# Tuning a minibinder against an RNA 2',3'-cyclic phosphodiesterase

The starting design was a 69-residue, three-helix minibinder modelled against an RNA 2',3'-cyclic phosphodiesterase from Verrucomicrobiota. All structures and outcomes here were computed, and none was tested by experiment.

Target sequence: MPPVQPSHRLFVSLALPEPCRDALAALMDPIDGVRWTRPEQLHLTLRFLGDTLEQDAQLMIERLSAIRVEPFILPLEATGVFPPKSPPRILWAGLGTAHTRLFQLRQKVDDALLAAGWRGDVRSFEPHITVGRVVNASSKATAAWQQRHRAFAGPPFRVTSFQLMESELHSNGPAHRVYADFKLGD

Starting design: MKEISSEEFEKKLSELFEEFEELSKFFESLEEVEKALDYFKKKFGPEVFWFFYFSYVEDWLEDFEKERR

Predicted structure:
């Protein structure tokens, strides 16, 4: 019998340039019971994959490598919480409302993953950048945060690539590394 | 290909957070956490579960390990 191939915890994402990371870090006011994302881990997730066998990941890389989308610019603006109608657990920054090219890229990513055999549930894409997680903070504290930053606007940024990222869990937290990189272009 | 609405997603995610918060009061080991995560993956499905895992659990596990020691 062949040996069981290793499994990897994967997600597809866009990295953020340093000026955007700096602008997002300015949202991270000290709040008891909120854990802020490490600036080097800030990203825009296109698709969570989860536990993925090595051979499946290689098929995904092959299909993702064939994607052709021209580089584009995204705004960085707005803040919010998730879930929106219950005690919030996730604090996020948004990408404004004019991001048609982002949705086109996400659709091509989904199509490539499906062609490689991925069988996840599909939902409406709601792009966001997680900046913090509520561990034990009051709804009042998170509401105050939203009010303070309701007009957040950071620098726009150019998207020239996307990544298949691996998450490995260590005793000092998650470590994210680039599993594969995909340049945008014709 | 199955679709899940944003409303259904938000409802399931809220339920998952509530159940996790209650169970987490009683975790004594990583084995118990792993069993609970397997249960949540089956109950809530991959779209809701992996959002929850990558968006919340990874950092929560760091805190859990610190507090156990």
């Amino acid at each position: 019998m062949p040996p069981v191939q290793p499994s990897h915890r994967l997600f597809v994402s866009l990295a953020l340039p340093e000026p955007c990371r700096d602008a997002l870090a300015a949202l991270m006011d000290p709040i008891d019971g909120v854990r802020w994302t490490r600036p080097e881990q800030l990203h825009l997730t296109l698709r969570f994959l989860g536990d993925t066998l090595e051979q499946d990941a290689q098929l995904m890389i092959e299909r993702l490598s064939a994607i052709r989308v021209e580089p584009f610019i995204l705004p960085l603006e707005a803040t919010g919480v998730f879930p929106p109608k219950s005690p919030p657990r996730i604090l996020w920054a948004g990408l404004g409302t004019a991001h048609t090219r982002l949705f086109q890229l996400r659709q091509k990513v989904d199509d490539a993953l499906l062609a490689a055999g991925w069988r996840g549930d599909v939902r409406s894409f709601e792009p966001h950048i997680t900046v913090g997680r509520v561990v034990n903070a009051s709804s009042k504290a998170t509401a105050a945060w939203q009010q303070r930053h309701r007009a957040f606007a950071g620098p726009p940024f150019r998207v020239t690539s996307f990544q298949l990222m691996e998450s490995e869990l260590h005793s000092n937290g998650p470590a994210h590394r680039v599993y594969a990189d995909f340049k945008l272009g014709d | 290909m199955k679709e899940i609405s944003s409303e259904e997603f938000e409802k399931k995610l809220s339920e998952l957070f509530e159940e996790f918060e209650e169970l987490s009061k009683f975790f004594e080991s990583l084995e118990e956490v792993e069993k609970a995560l397997d249960y949540f993956k089956k109950k809530f499905g991959p779209e809701v579960f992996w959002f929850f895992y990558f968006s919340y659990v990874e950092d929560w596990l760091e805190d859990f390990e610190k507090e156990r020691r």

Helix 3 supplied most of the interface, laying binder W50, F51, Y53, F54 and Y56 across a surface that included target R9, F48, F82, I90 and R133. Helix 1 ran past target F82, R89 and E126, while helix 2 reached target D51. The binder's N-terminal loop paired its backbone with that of target V122.

Each variant was made from, and compared with, the best design so far, called the parent. Mutations always refer to the binder.

## 1. S6→K and E10→N

Together, S6→K and E10→N in helix 1 were predicted to be neutral. Lysine replaced the serine's hydrogen bond to target E126 with a salt bridge. Asparagine removed a negative charge near that same glutamate and still touched target P84, but no longer F82. The charges looked better matched, yet binder K2 lost its backbone hydrogen bond to target V122, perhaps offsetting any gain. Neither mutation was kept.

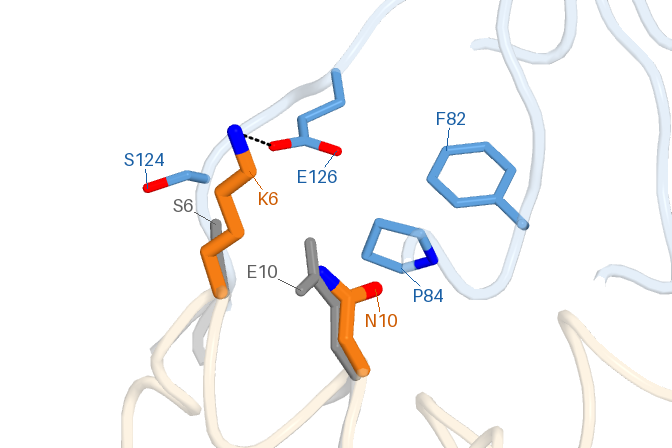
S6→K and E10→N near target F82, P84, S124 and E126, with old side chains in gray, new ones in orange and target residues in blue. Here and below, any dashes link polar atoms that lie close in one sampled model; the text goes by what most predictions agree on, which may be fewer bonds.

## 2. K41→E

With K41→E in helix 2, the binder was predicted to bind more weakly. The lysine had formed a salt bridge with target D51, whereas glutamate found no lasting partner. Losing that attraction, and bringing an acid near another acid, probably explained the decline. K41 stayed.

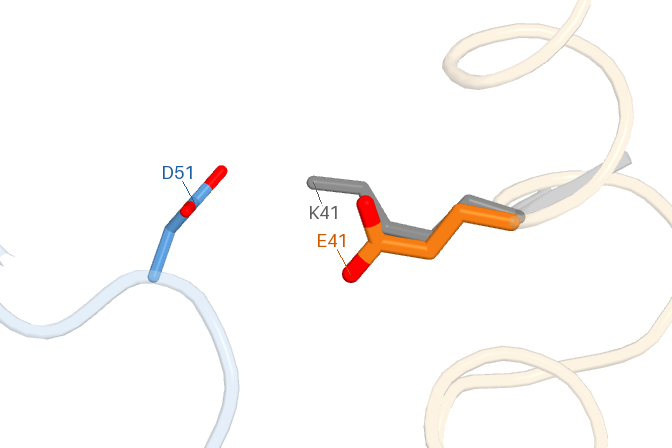
K41→E beside target D51.

## 3. F17→L

F17→L in helix 1 was expected to hurt. Leucine kept the contact with target R89 and added P83, so the local contacts did not explain the result. Farther away, binder K2 and I4 both lost their backbone hydrogen bonds to target V122, suggesting that the smaller side chain changed how the binder sat. The starting design remained the parent.

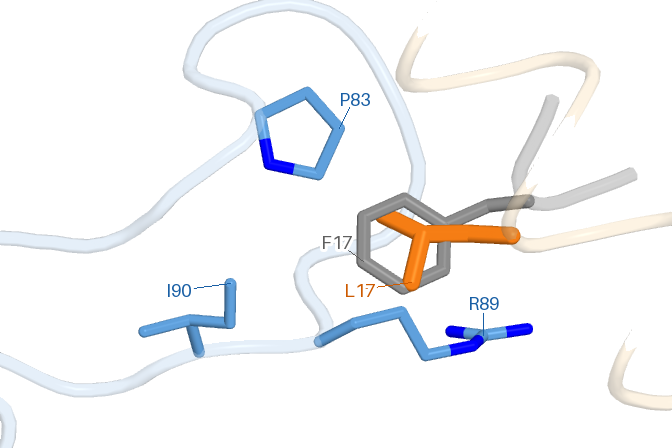
F17→L among target P83, R89 and I90.

## 4. S6→N

The S6→N variant was predicted to bind more tightly. Serine had hydrogen-bonded only to target E126, while asparagine bonded to both R123 and E126 and rested against them. An amide can donate and accept hydrogen bonds at once, which likely suited a spot between a basic and an acidic residue. This variant became the parent.

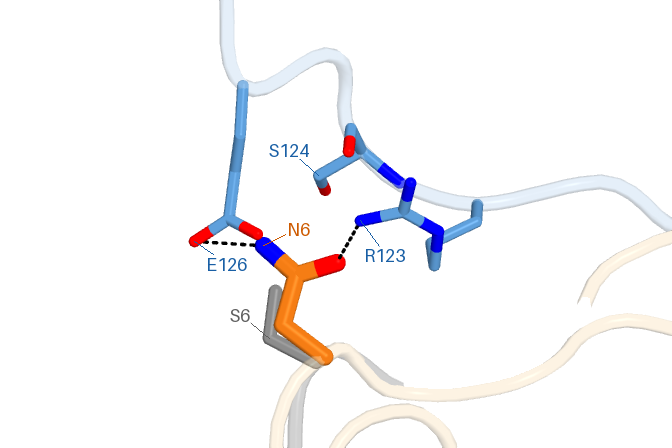
S6→N with target R123, S124 and E126.

## 5. E3→I and P46→K

Pairing E3→I in the N-terminal loop with P46→K in helix 3 left predicted binding about the same. Position 3 only grazed target V122 with either side chain. Proline had rested on target D121, and lysine merely brushed D121 and R119, without forming the salt bridge its charge might suggest. The pair was set aside.

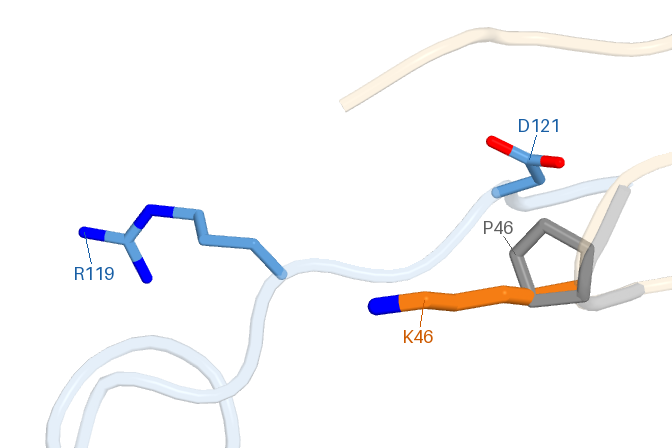
P46→K near target R119 and D121.

## 6. F51→Y and D63→V

The helix 3 mutations F51→Y and D63→V were together predicted to be strongly deleterious. Phenylalanine had nestled among target F48, F82, I90 and H128, and tyrosine kept only the first two. Valine touched target R35 but gave up the aspartate's salt bridges to R35 and R133. Either a hydroxyl in a largely nonpolar pocket or the lost charge pairing could have been responsible. Both mutations were dropped.

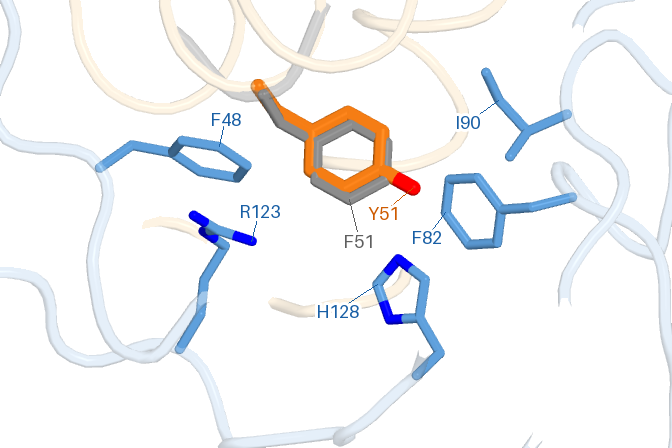
F51→Y among target F48, F82, I90, R123 and H128.

## 7. D59→G

D59→G in helix 3 was predicted to be beneficial. Glycine preserved the backbone hydrogen bond to target R133 while losing the aspartate's packing against it. No new contact accounted for the gain, and glycine usually destabilizes a helix. One possibility is that the aspartate was crowded here, or shielded from water without a salt bridge to compensate. G59 joined N6 in the parent.

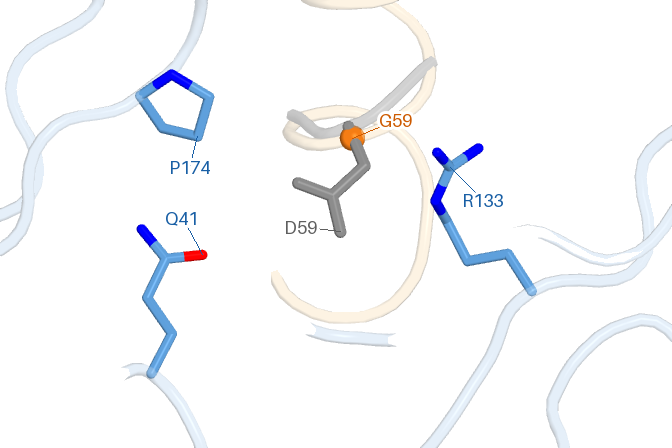
D59→G with target Q41, R133 and P174.

## 8. K2→R

K2→R in the N-terminal loop was expected to make little difference. Arginine added a contact with target D121 and kept the backbone hydrogen bond to V122. That bond requires no particular side chain, which may be why a similar basic residue was tolerated. The parent kept K2.

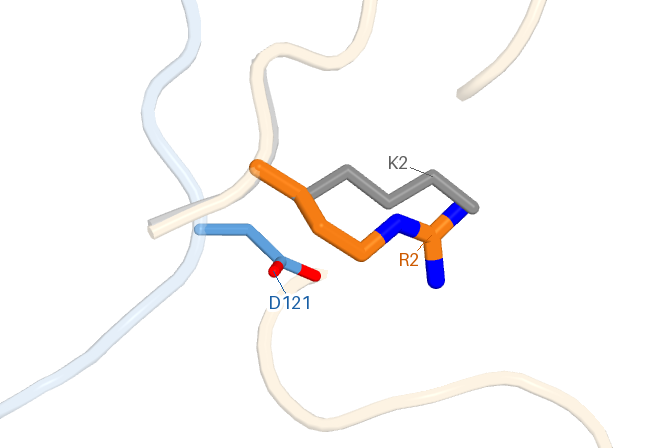
K2→R beside target D121.

## 9. E58→K

After E58→K in helix 3, the binder was predicted to bind much more weakly. Glutamate had hydrogen-bonded to target S167 and H176 and lain against P174. Lysine still touched S167 and H176 but bonded to neither. The site appeared to need a hydrogen bond acceptor, a role that lysine's charged amine cannot fill. E58 was retained.

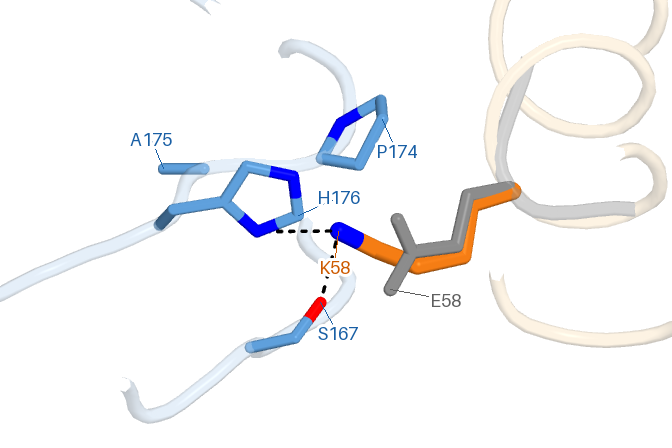
E58→K near target S167, P174, A175 and H176.

## 10. R69→M

At the C-terminus, R69→M was predicted to be neutral. Arginine had donated a hydrogen bond to the backbone of target S171, and methionine made no persistent contact. Chain ends tend to be mobile and wet, so that bond may have been worth little. The parent was unchanged.

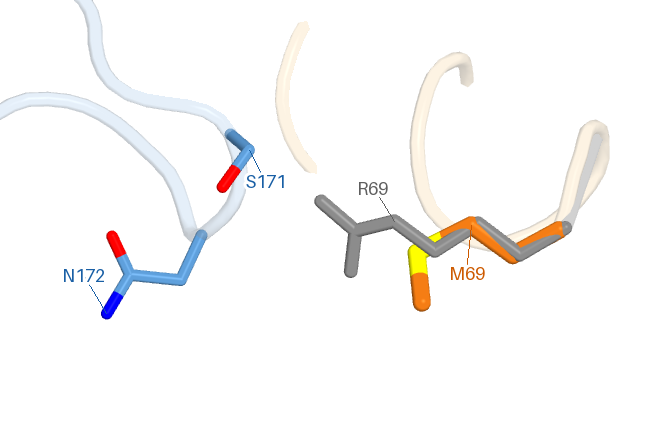
R69→M near target S171 and N172.

## 11. F17→W

F17→W was predicted to be deleterious. In this parent, the helix 1 phenylalanine lay against target P83, R89 and I90, and tryptophan extended that patch to F82. However, binder I4 lost its packing on target D121, as did binder N6 on target R123 and E126. The larger ring may have gained its contact by displacing the N-terminal region, and it was not kept.

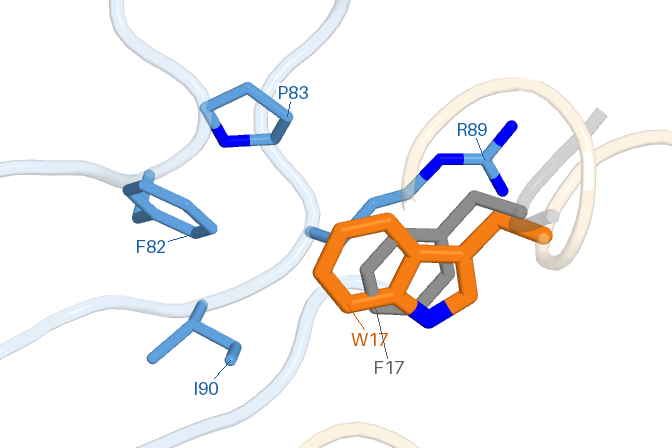
F17→W among target F82, P83, R89 and I90.

## 12. S55→D

Predicted binding hardly moved with S55→D in helix 3. Aspartate traded the serine's contact with target I90 for hydrogen bonds to H128 and T130. Stripping water from a carboxylate is costly, and the new bonds may only have repaid that cost. Serine stayed.

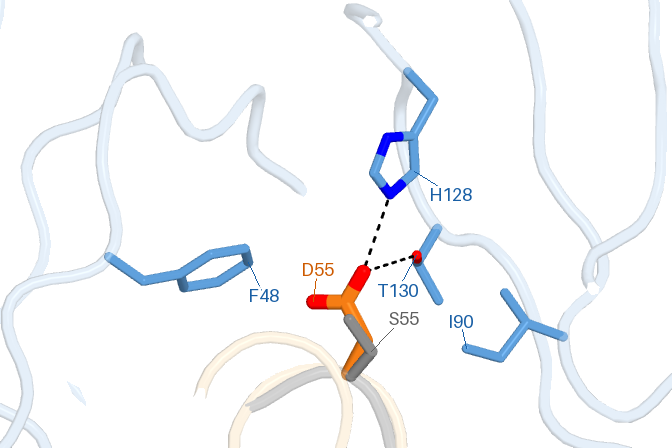
S55→D with target F48, I90, H128 and T130.

## 13. R69→Q

R69→Q was expected neither to help nor to hurt. Glutamine only skimmed target S171, losing the arginine's hydrogen bond to its backbone. As with methionine, the result suggested that this terminal contact was dispensable. The mutation was not carried forward.

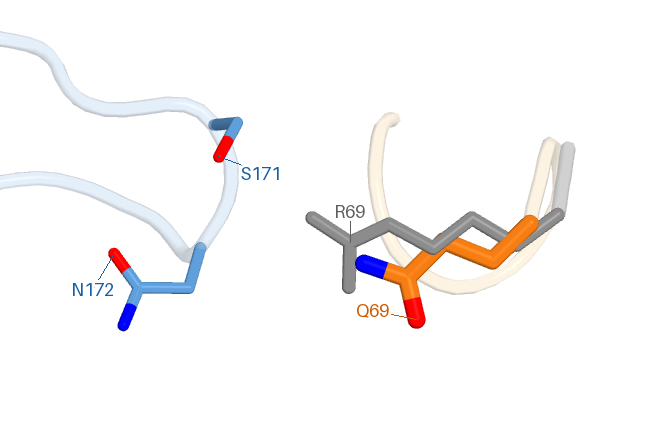
R69→Q beside target S171 and N172.

## 14. N6→A

N6→A in helix 1 was expected to hurt badly. Alanine's methyl group could not reproduce the hydrogen bonds to target R123 and E126, and it scarcely reached R123. Binder K2 and I4 also lost their backbone pairing with target V122, so the polar side chain probably helped hold the neighboring loop in place. The parent kept N6.

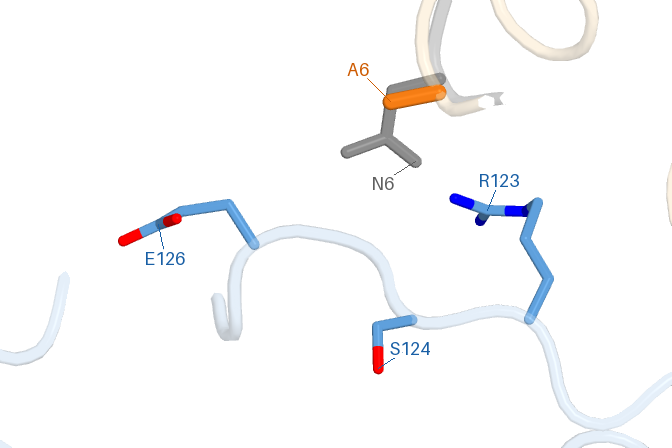
N6→A with target R123, S124 and E126.

## 15. P46→Y

The P46→Y variant was predicted to bind more weakly. Tyrosine made only glancing contact with target D121, where proline had packed. Binder N6 also lost packing on target R123, and binder F17 on target P83. Lysine had loosened the D121 contact in a neutral double variant, so the bulky ring may have mattered more than the missing proline. P46 remained.

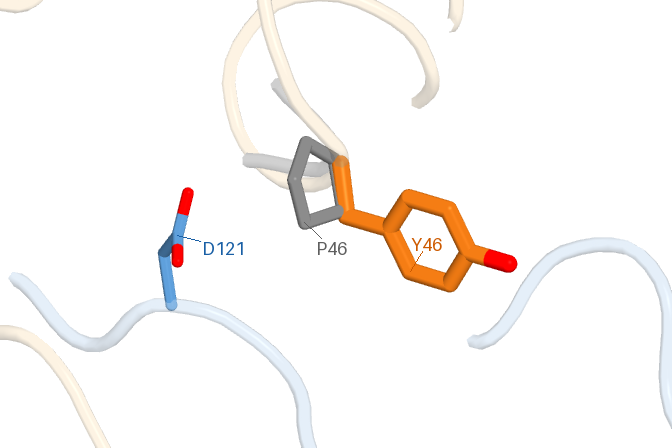
P46→Y beside target D121.

## 16. S55→L

S55→L was predicted to be highly deleterious. Leucine touched target F48 and F82 as well as I90, seemingly a good hydrophobic match. Yet binder K2 and I4 lost their backbone hydrogen bonds to target V122. Since the smaller, polar aspartate was tolerated, leucine may have wedged into the central interface and shifted the binder. It was discarded.

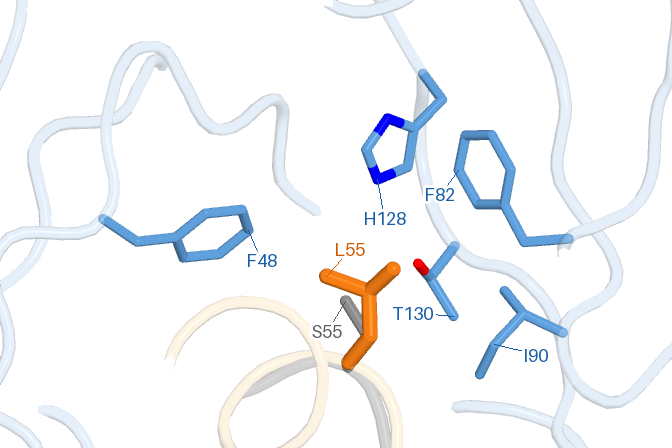
S55→L among target F48, F82, I90, H128 and T130.

## 17. I4→L and F17→L

With I4→L and F17→L combined, the binder was predicted to bind far more weakly. In the loop, L4 lost the isoleucine's packing on target D121 and its backbone bond to V122, and hardly reached R123. In helix 1, L17 lost target I90, while binder N6 lost its hydrogen bond to target E126. F17→L had been unfavorable alone in an earlier parent, but the share due to I4→L was not isolated. Neither was kept.

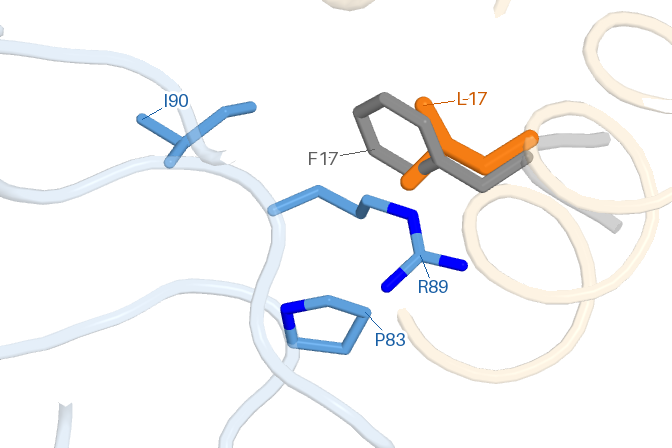
F17→L near target P83, R89 and I90.

## 18. E3→I and E65→L

E3→I together with E65→L was expected to help. Position 3 still only grazed target V122. Near the end of helix 3, leucine settled against target S171, which glutamate had scarcely reached. Binder L30 gained a contact with target L169, while binder L61 moved from target L169 to P174. This repacking suggested a role for L65, although neither mutation was tried alone. Both were carried forward.

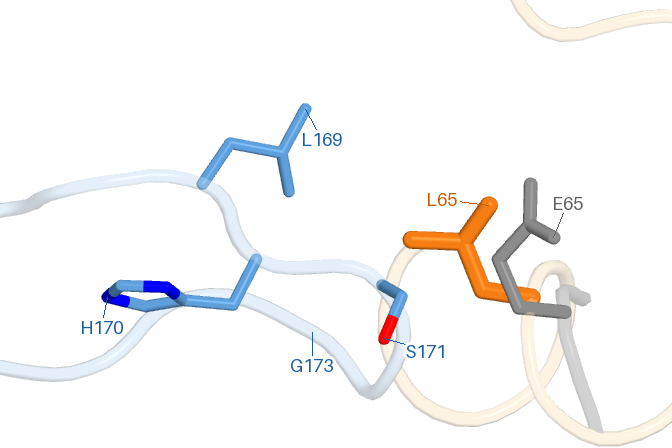
E65→L with target L169, H170, S171 and G173.

## The resulting design

The best design carried E3→I, S6→N, D59→G and E65→L. It was predicted to bind much more tightly than the starting design, and its interface was modelled with confidence.

Final design: MKIISNEEFEKKLSELFEEFEELSKFFESLEEVEKALDYFKKKFGPEVFWFFYFSYVEGWLEDFLKERR

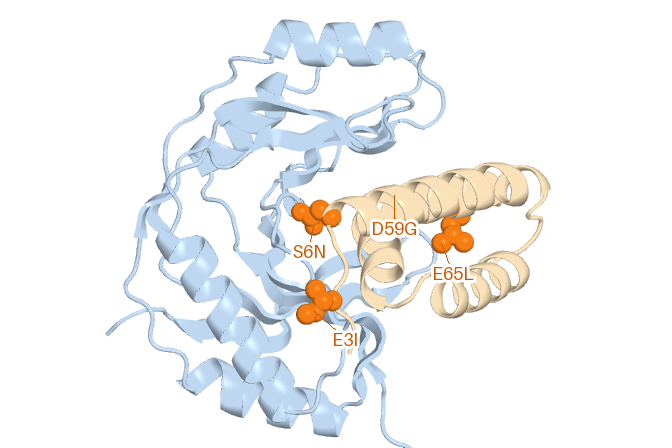
The final complex, with the target in pale blue, the binder in pale orange and side chains that differ from the start as orange spheres.

## What this target wants from a binder

The predictions favored an aromatic face on helix 3, with binder F51 among target F48, F82, I90 and H128. Binder W50, Y53, F54 and Y56 completed that face, though they were never varied. Nearby, small residues did best: serine or aspartate at position 55 and glycine at 59. On helix 1, phenylalanine at 17 outperformed both leucine and tryptophan.

Around this core, the models favored well-matched polar groups: an amide at binder position 6 for target R123 and E126, a positive charge at 41 for target D51, and an acceptor at 58 for target S167 and H176. Binder D63 paired with target R35 and R133, and binder L65 lay against target S171, but these positions, like 51, were changed only in double variants. Substitutions at binder positions 2 and 69 mattered little.

The predictions disfavored charge reversal at 41 or 58, alanine at 6, tyrosine at 46 and leucine at 55. Several unfavorable variants gained local contacts while loosening the binder's N-terminal hold on target D121 through E126, so an added contact is best judged alongside what the rest of the interface gives up.